Interviewer: The target is a DUF2750 domain-containing protein from a Myxococcales bacterium: MHPDKFRNILAFDAPGRYDYFVRKVCDFEAIWGLYKEGWATGMTEHQASAIPVWPEREFAACCATGEWDGFTPKAIALHDFLDSWLPGATAEGRAFAIFPTPSEKAVTVESDRLLSDLRSEMASYT

The starting binder is a nanobody, numbered sequentially along its chain: DVQLVESGGGLVQPGGSLRLSCAASESISDIRKMAWYRQGPGEQRELVAVILRKGTTFYADSVKGRFTISRDNAKNMVYLLMSNLRPEDTAVYYCNRSINAPWGQGTQVTVSS

Modelled complex:
Amino acid sequence: MHPDKFRNILAFDAPGRYDYFVRKVCDFEAIWGLYKEGWATGMTEHQASAIPVWPEREFAACCATGEWDGFTPKAIALHDFLDSWLPGATAEGRAFAIFPTPSEKAVTVESDRLLSDLRSEMASYT
Amino acid sequence: DVQLVESGGGLVQPGGSLRLSCAASESISDIRKMAWYRQGPGEQRELVAVILRKGTTFYADSVKGRFTISRDNAKNMVYLLMSNLRPEDTAVYYCNRSINAPWGQGTQVTVSS
């Protein structure tokens, strides 16, 4: 990834990173999580479990620190995300933390909202 | 621009099946999205199904579970397998990569009651 791209995208605020995530996940047809014998999770401000996810490997990798030290980026195919992860997270009462950075909190979103936004992106091409 | 030619339409009874084909004039391997649209009499053209470059699919609610979109990049083909057809599926069907790209002639599907 070009250093200027990396810097410019990380400078987006949380809503901007959310929008970037939706577009890029549909373009790449892949989502990135952090994995070490299990997927990284965190807590929202409402004491709910949230799964951190990223649009690209390098953005996930830079967050493999602190509580996620030793985790590595692992790709999730968009097909599997839509068919398994989103329903599974709903069943377990988990949200998604969309594109956190080392210094900035993510937008936290429930599966139904995220699914709706991904479907809209897939349908809205010109 | 890629030229797209639809075929495989016809007259079918309710509950029947058809497979539509979309032949592309150029490689579709790098085209991020291919889609089927349809337009019924006096209606606006509506999205039916989408397939992304790596195979992720999306379907309109009215056809989900009955229609299957697929692509064969080696043959430069996109398909729409339609099952359990209903009279309301009667339309001209078009394939395209975006709503703003040039449209082909389409292929007529008629489901007779």
């Amino acid at each position: 990834m070009h250093p200027d791209k990396f810097r410019n995208i990380l400078a987006f605020d949380a809503p901007g990173r959310y929008d970037y995530f939706v577009r890029k996940v549909c373009d790449f047809e892949a989502i990135w999580g952090l994995y070490k014998e299990g997927w990284a999770t965190g807590m929202t401000e409402h004491q709910a479990s949230a799964i951190p996810v990223w649009p690209e490997r390098e953005f996930a990798a830079c967050c493999a620190t602190g509580e996620w030290d030793g985790f590595t980026p692992k790709a999730i195919a968009l097909h599997d995300f839509l068919d398994s992860w989103l329903p599974g997270a709903t069943a377990e009462g988990r949200a998604f933390a969309i594109f956190p950075t080392p210094s900035e909190k993510a937008v936290t979103v429930e599966s139904d909202r995220l699914l709706s936004d991904l479907r809209s992106e897939m349908a809205s091409y010109t | 621009d890629v030229q797209l030619v639809e075929s495989g339409g016809g007259l079918v009874q309710p509950g029947g099946s058809l497979r539509l084909s979309c032949a592309a004039s150029e490689s579709i391997s790098d085209i991020r999205k291919m889609a089927w649209y349809r337009q019924g009499p006096g209606e606006q053209r509506e999205l039916v199904a989408v397939i992304l470059r790596k195979g992720t699919t999306f379907y309109a609610d009215s056809v989900k579970g009955r229609f299957t979109i697929s692509r064969d990049n080696a043959k430069n083909m996109v398909y729409l397998l339609m099952s359990n057809l209903r009279p309301e599926d009667t339309a001209v069907y078009y394939c395209n990569r975006s709503i703003n790209a040039p449209w082909g002639q389409g292929t007529q599907v008629t489901v007779s009651s």

How does it sit?

Designer: Mostly on CDR2. Binder residues 53 to 56 make backbone hydrogen bonds to the target's loop residue E29, while L52 and F58 lie against its helical M122. In CDR1, R32 forms a salt bridge with target D27, and K33 rests on target Y125. All structures and outcomes here are computed, not measured. Each variant is compared with the best design so far, the reference.

Interviewer: Is R32->W/G55->S predicted to be the better binder?

Designer: No, far worse, with no reliable pose. Tryptophan cannot keep the salt bridge to target D27, and serine adds a side chain where glycine's backbone meets target E29. Either could be responsible.

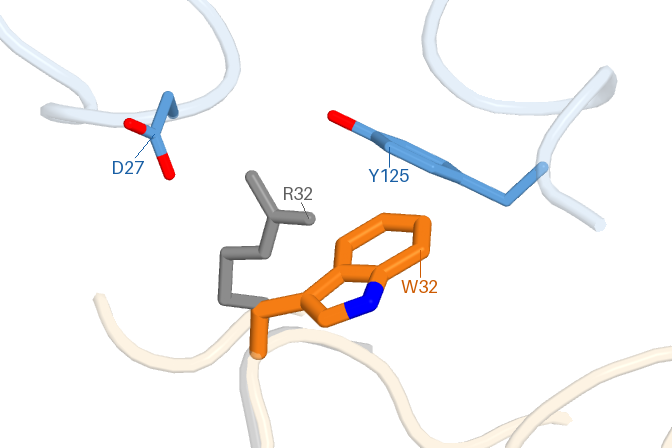
R32->W near target D27 and Y125, with the old side chain gray, the new one orange and target residues blue. Only one of the repeated predictions is pictured each time, with dashes for its possible hydrogen bonds; the description keeps to bonds found in a majority of the models.

Interviewer: Would N100->H loosen the grip on the target?

Designer: No, the predicted grip stays about the same. This CDR3 asparagine has no steady contact, and histidine only grazes target Y125, so the position seems peripheral.

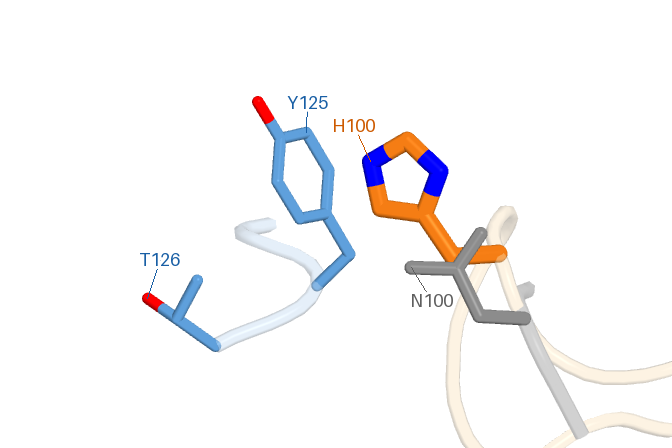
N100->H near target Y125 and T126.

Interviewer: Is T57->H worth making?

Designer: Probably, since a gain in binding is predicted. Threonine at this CDR2 position makes no lasting contact, whereas the longer histidine brushes target H79 and M122. Its ring may extend the interface a little. This becomes the reference.

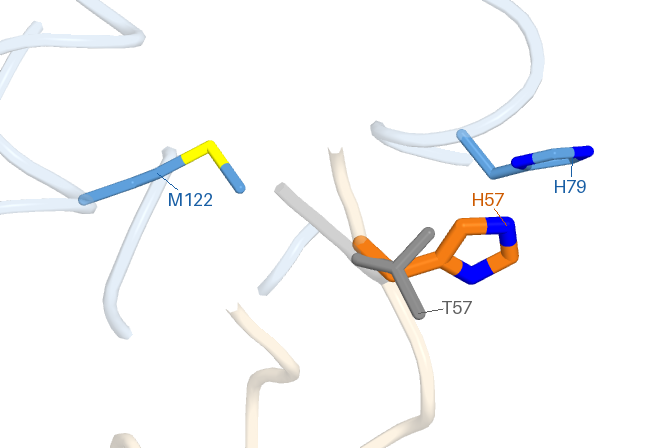
T57->H near target H79 and M122.

Interviewer: Does T56->Y leave binding better or worse?

Designer: Far worse in the prediction, which finds no dependable pose. Threonine hydrogen-bonds to target E29 through both backbone and side chain, and lies against target L78. Tyrosine probably cannot reproduce that compact fit.

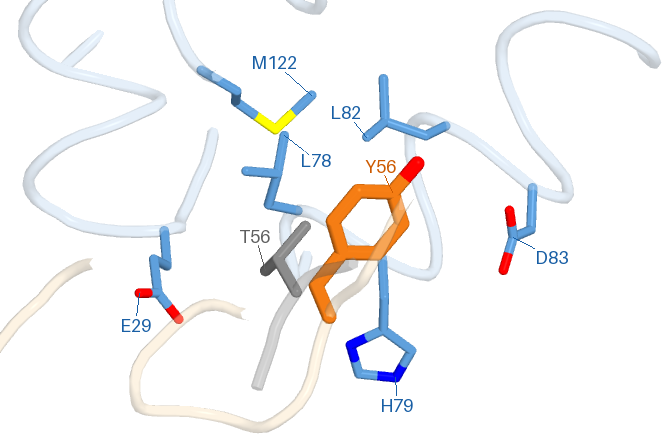
T56->Y among target E29, L78, H79 and M122.

Interviewer: Should S98->G be avoided?

Designer: Not necessarily; it is predicted to be neutral. This CDR3 serine skims target T126, and glycine skims Y125 instead. The reference stays.

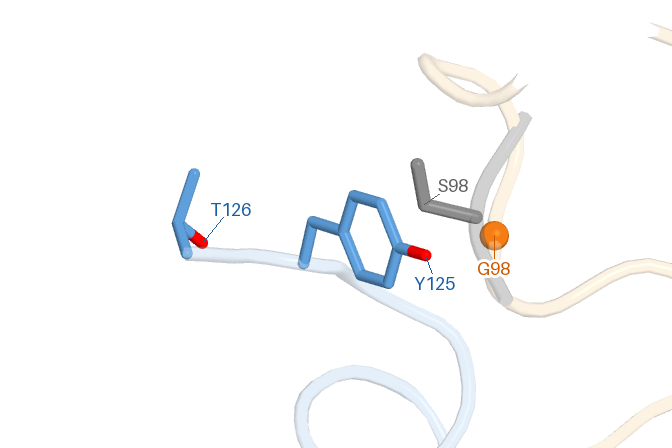
S98->G beside target Y125 and T126.

Interviewer: Is R32->H/R97->L predicted to bind better?

Designer: Yes, and it becomes the reference. H32 gives up the salt bridge, but hydrogen-bonds to the backbone of target C26 and lies against D27 and E29. In CDR3, leucine lightly touches target Y125, where arginine had no stable contact. The salt bridge appears replaceable, though neither mutation can take the credit alone.

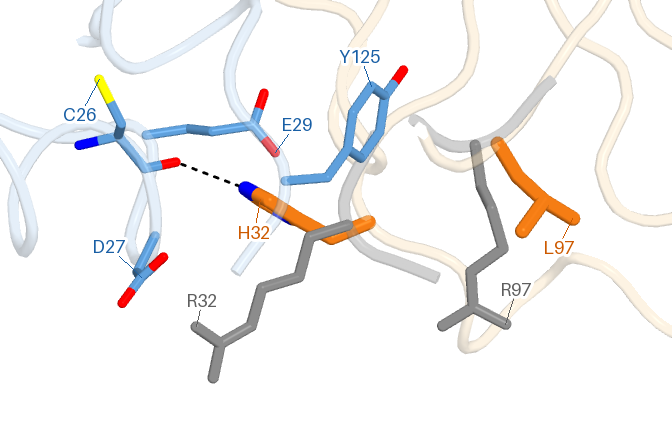
R32->H/R97->L with target C26, D27, E29 and Y125.

Interviewer: Would T56->N/F58->Y cost the binder its grip?

Designer: Yes, the predicted grip loosens sharply and the pose becomes uncertain. Asparagine changes the shape of the hydrogen-bonding group at target E29, while tyrosine adds a hydroxyl to the ring lying on target R119 and M122. Given the earlier result at 56, I suspect that mutation, but it isn't isolated.

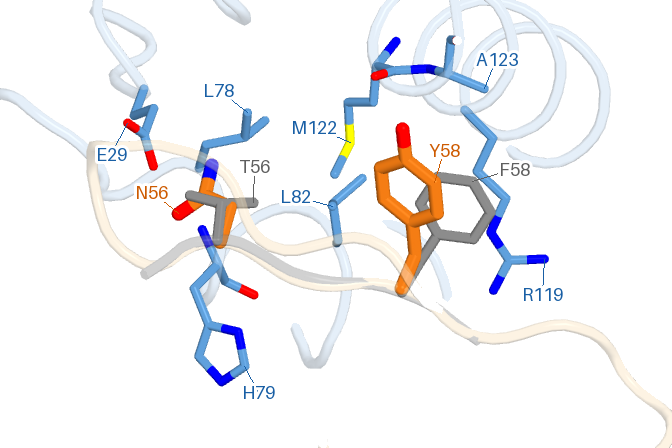
T56->N/F58->Y near target E29, L78, R119 and M122.

Interviewer: What about V50->L/L97->G, is that worthwhile?

Designer: Probably, yes: binding is predicted to improve. In CDR2, valine rests on target A123, while the longer leucine reaches M122, a good hydrophobic partner. Position 97 trades a faint contact with target Y125 for one with T126.

The binder's CDR1 adjusts too. K33 shifts its hydrogen bonds from the backbone of target E121 and S124 to that of A123 and Y125, losing contact with M122, and H32 gains contact with Y125. Together the mutations may seat the target's tail better. This is the new reference.

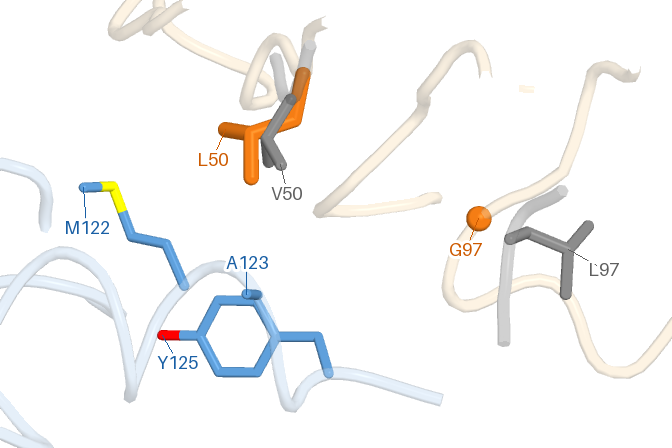
V50->L/L97->G near target M122, A123 and Y125.

Interviewer: Tell me whether K54->L/F58->D makes binding better or worse.

Designer: Neither; predicted binding is about equal. Leucine loses lysine's hydrogen bond to the backbone of target F28 but keeps the contacts with E29. D58 gives up target M122 and forms a salt bridge with R119, as does the binder's D61. Those charge pairs may offset the losses. The reference is unchanged.

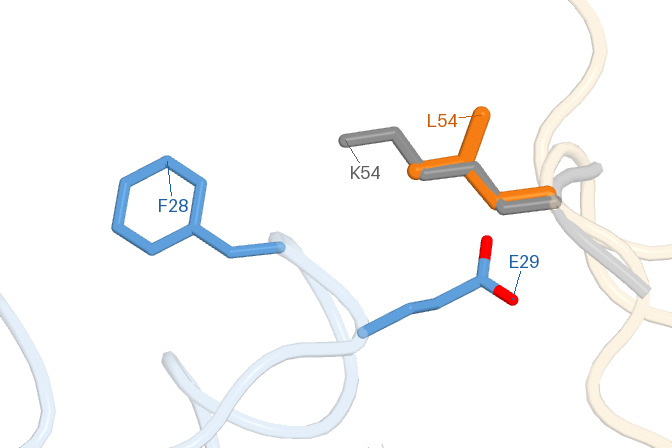
K54->L beside target F28 and E29.

Interviewer: Should we avoid K33->R/L52->F?

Designer: Yes, predicted binding drops. Arginine hydrogen-bonds to the backbone of target M122 and A123 instead of A123 and Y125. Phenylalanine keeps leucine's partners and adds target C26. The binder's L47 and I99 gain contacts, but its S98 loses target Y125 and T126. The larger side chains may displace the tail.

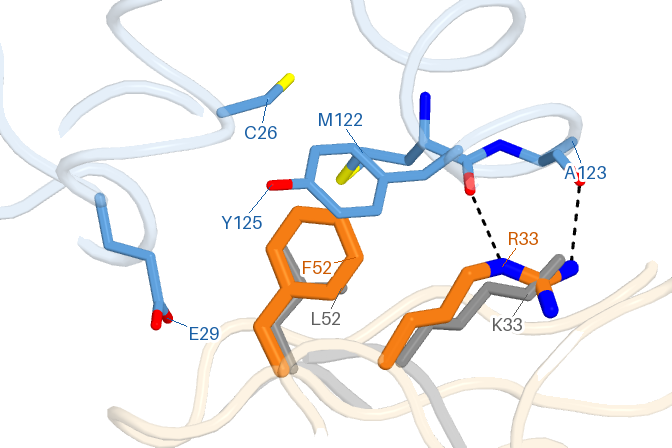
K33->R/L52->F with target C26, E29, M122, A123 and Y125.

Interviewer: Is L52->V predicted to be the better binder?

Designer: No, far worse, and no convincing pose emerges. Leucine spans target E29, M122 and Y125, linking the loop to the C-terminal end. Valine is also hydrophobic, but shorter and branched nearer the backbone, so shape probably matters here.

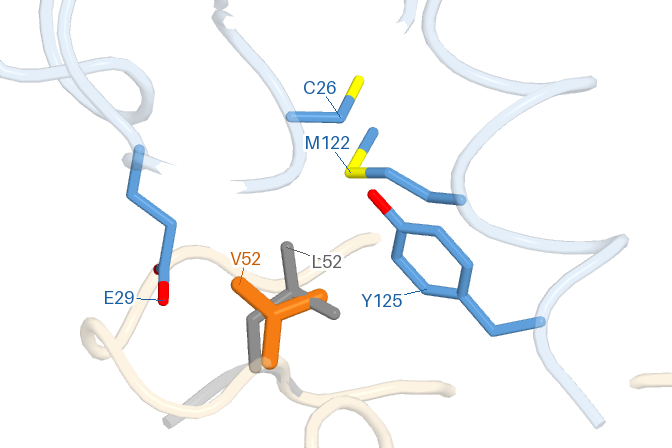
L52->V among target C26, E29, M122 and Y125.

Interviewer: Would S98->T loosen the grip?

Designer: Yes, greatly, according to the prediction. In the current reference, serine lies against target Y125 and T126. Threonine keeps only Y125, and the binder's L52 loses its own contact with that tyrosine. Since glycine is tolerated in an earlier reference, the added methyl may crowd the tail, although these contact changes seem small for such a drop.

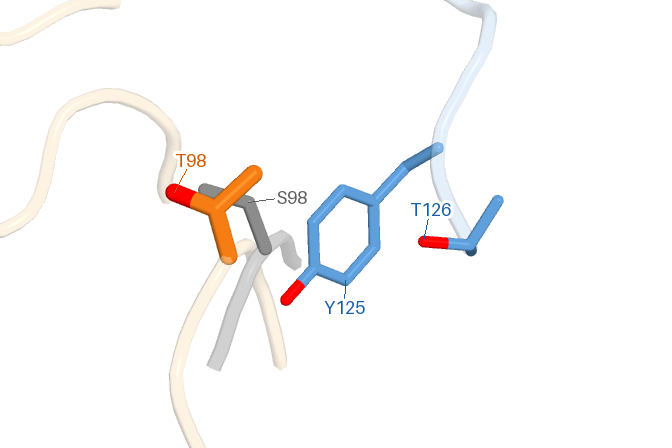
S98->T beside target Y125 and T126.

Interviewer: Is G55->L/T56->D worth trying?

Designer: Probably not; predicted binding falls steeply, without a trustworthy pose. Aspartate puts a negative charge where threonine hydrogen-bonds to the acidic target E29. Leucine replaces a glycine that only brushes E29 but may let CDR2 turn tightly. Either could disrupt the loop.

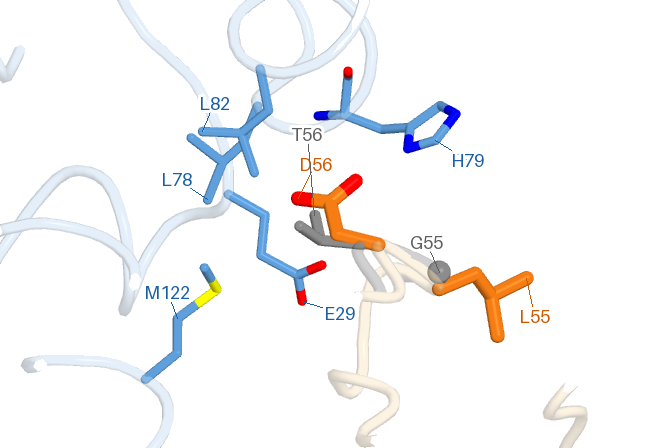
G55->L/T56->D near target E29, L78 and M122.

Interviewer: Against the current reference, is T56->Y better or worse?

Designer: Again it is predicted to be far worse, with no settled pose. Threonine still holds target E29 and L78, and the improvements elsewhere apparently cannot compensate for replacing it.

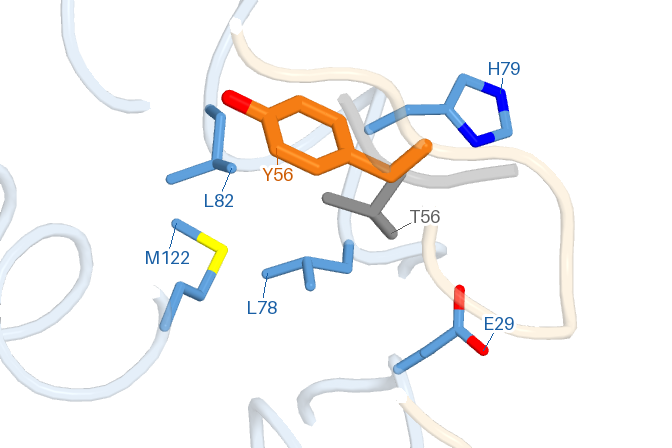
T56->Y near target E29, L78, H79 and L82.

Interviewer: Is K54->A/G55->E one to avoid?

Designer: Yes, predicted binding drops heavily and the placement is unreliable. Alanine removes the side chain that reaches target F28 and lies along E29, while glutamate brings a like charge near E29. Because leucine at 54 is tolerated in another pair, I lean toward 55 as the cause, without proof.

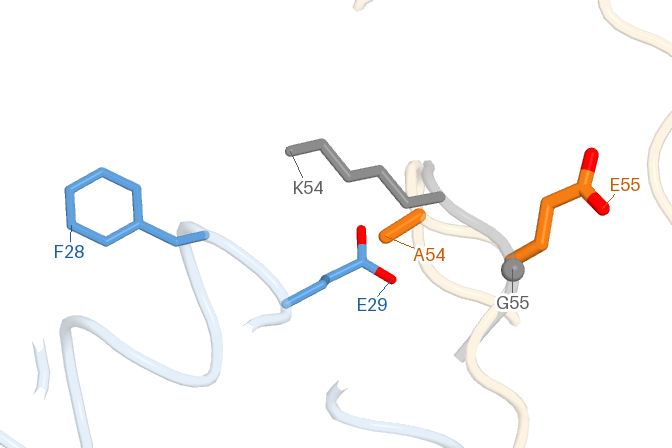
K54->A/G55->E beside target F28 and E29.

Interviewer: Is L52->V/R53->S predicted to improve binding?

Designer: No, it is far worse, again lacking a credible pose. L52->V does that alone, so we learn little about R53, which holds target E29 through its backbone.

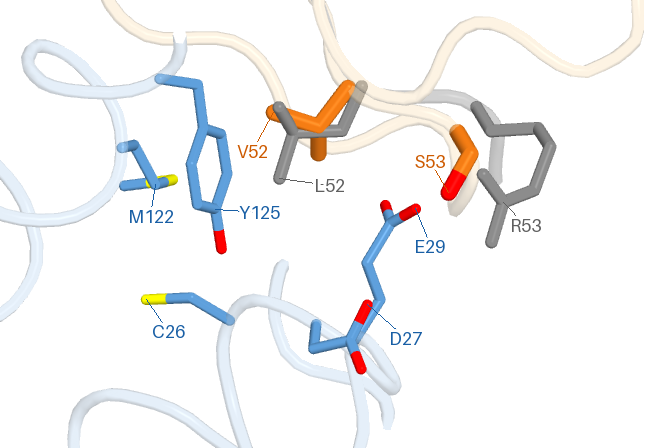
L52->V/R53->S with target D27, E29, M122 and Y125.

Interviewer: Would L50->F/F58->S weaken the hold?

Designer: Yes, the predicted hold is much weaker. F50 still meets target M122, but serine loses the phenylalanine's contacts with R119 and M122. The binder's R53 gains a salt bridge to target D27 and its K33 a hydrogen bond to M122's backbone, while H32 leaves E29. Unlike aspartate at 58, serine offers R119 no charge in return, which may explain the fall, though the bulk at 50 could contribute.

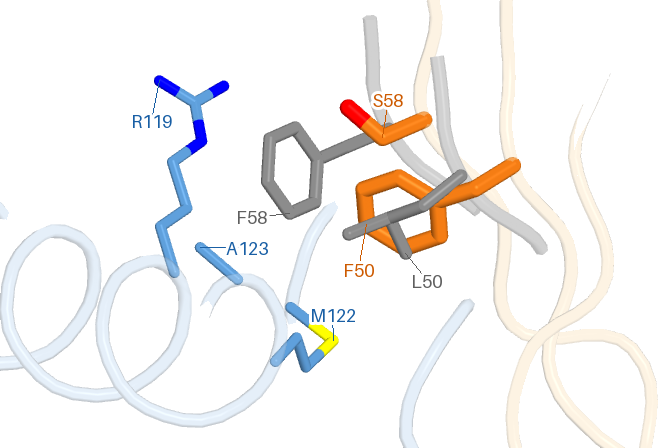
L50->F/F58->S near target R119, M122 and A123.

Interviewer: And L52->K/T56->S, worth it?

Designer: Probably not; a large fall in binding is predicted, and the pose is in doubt. Lysine brings charge into leucine's largely hydrophobic seat by target M122 and Y125. Serine keeps a hydroxyl for target E29 but lacks the methyl that probably meets L78. Their effects can't be separated.

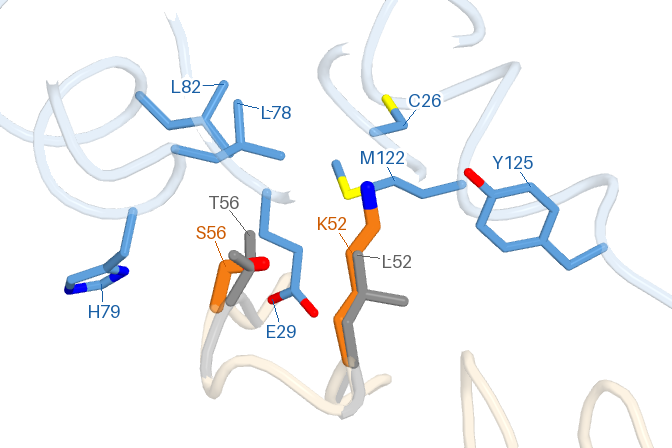
L52->K/T56->S among target E29, L78, M122 and Y125.

Interviewer: Which design comes out best overall?

Designer: The one carrying R32->H/V50->L/T57->H/R97->G. It is predicted to bind far better than the start, with a confidently modelled interface: DVQLVESGGGLVQPGGSLRLSCAASESISDIHKMAWYRQGPGEQRELVALILRKGTHFYADSVKGRFTISRDNAKNMVYLLMSNLRPEDTAVYYCNGSINAPWGQGTQVTVSS

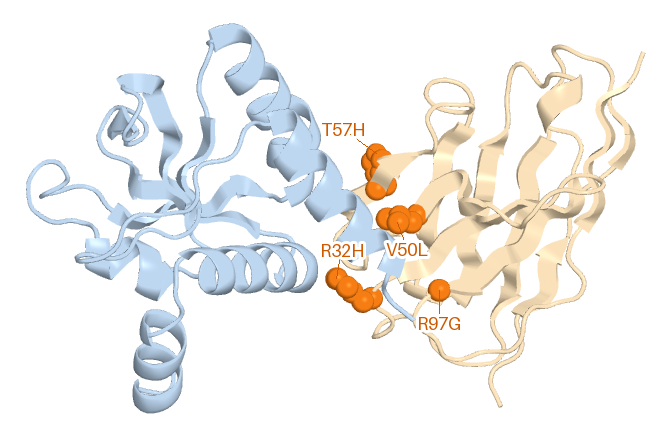
The final complex, with the target pale blue, the binder pale orange and side chains that differ from the start as orange spheres.

Interviewer: So what does this target want from a binder?

Designer: The predictions favor a CDR2 whose backbone holds target E29, with leucine at 52 spanning E29, M122 and Y125, and threonine at 56 joining E29 to L78. They favor histidine at 57 beside target H79, and at 58 a partner for R119: phenylalanine, or possibly aspartate.

Around that core, the best design has H32 at target C26 and D27, L50 on M122, K33 bonding to the tail's backbone, and small residues at 97 and 98. The support for H32, L50 and G97 comes from paired mutations.

The clearest things to avoid are valine at 52, tyrosine at 56 and threonine at 98. Every variant that changes L52, G55 or T56 is predicted to bind worse, so the predictions favor keeping all three, though G55 is never changed alone.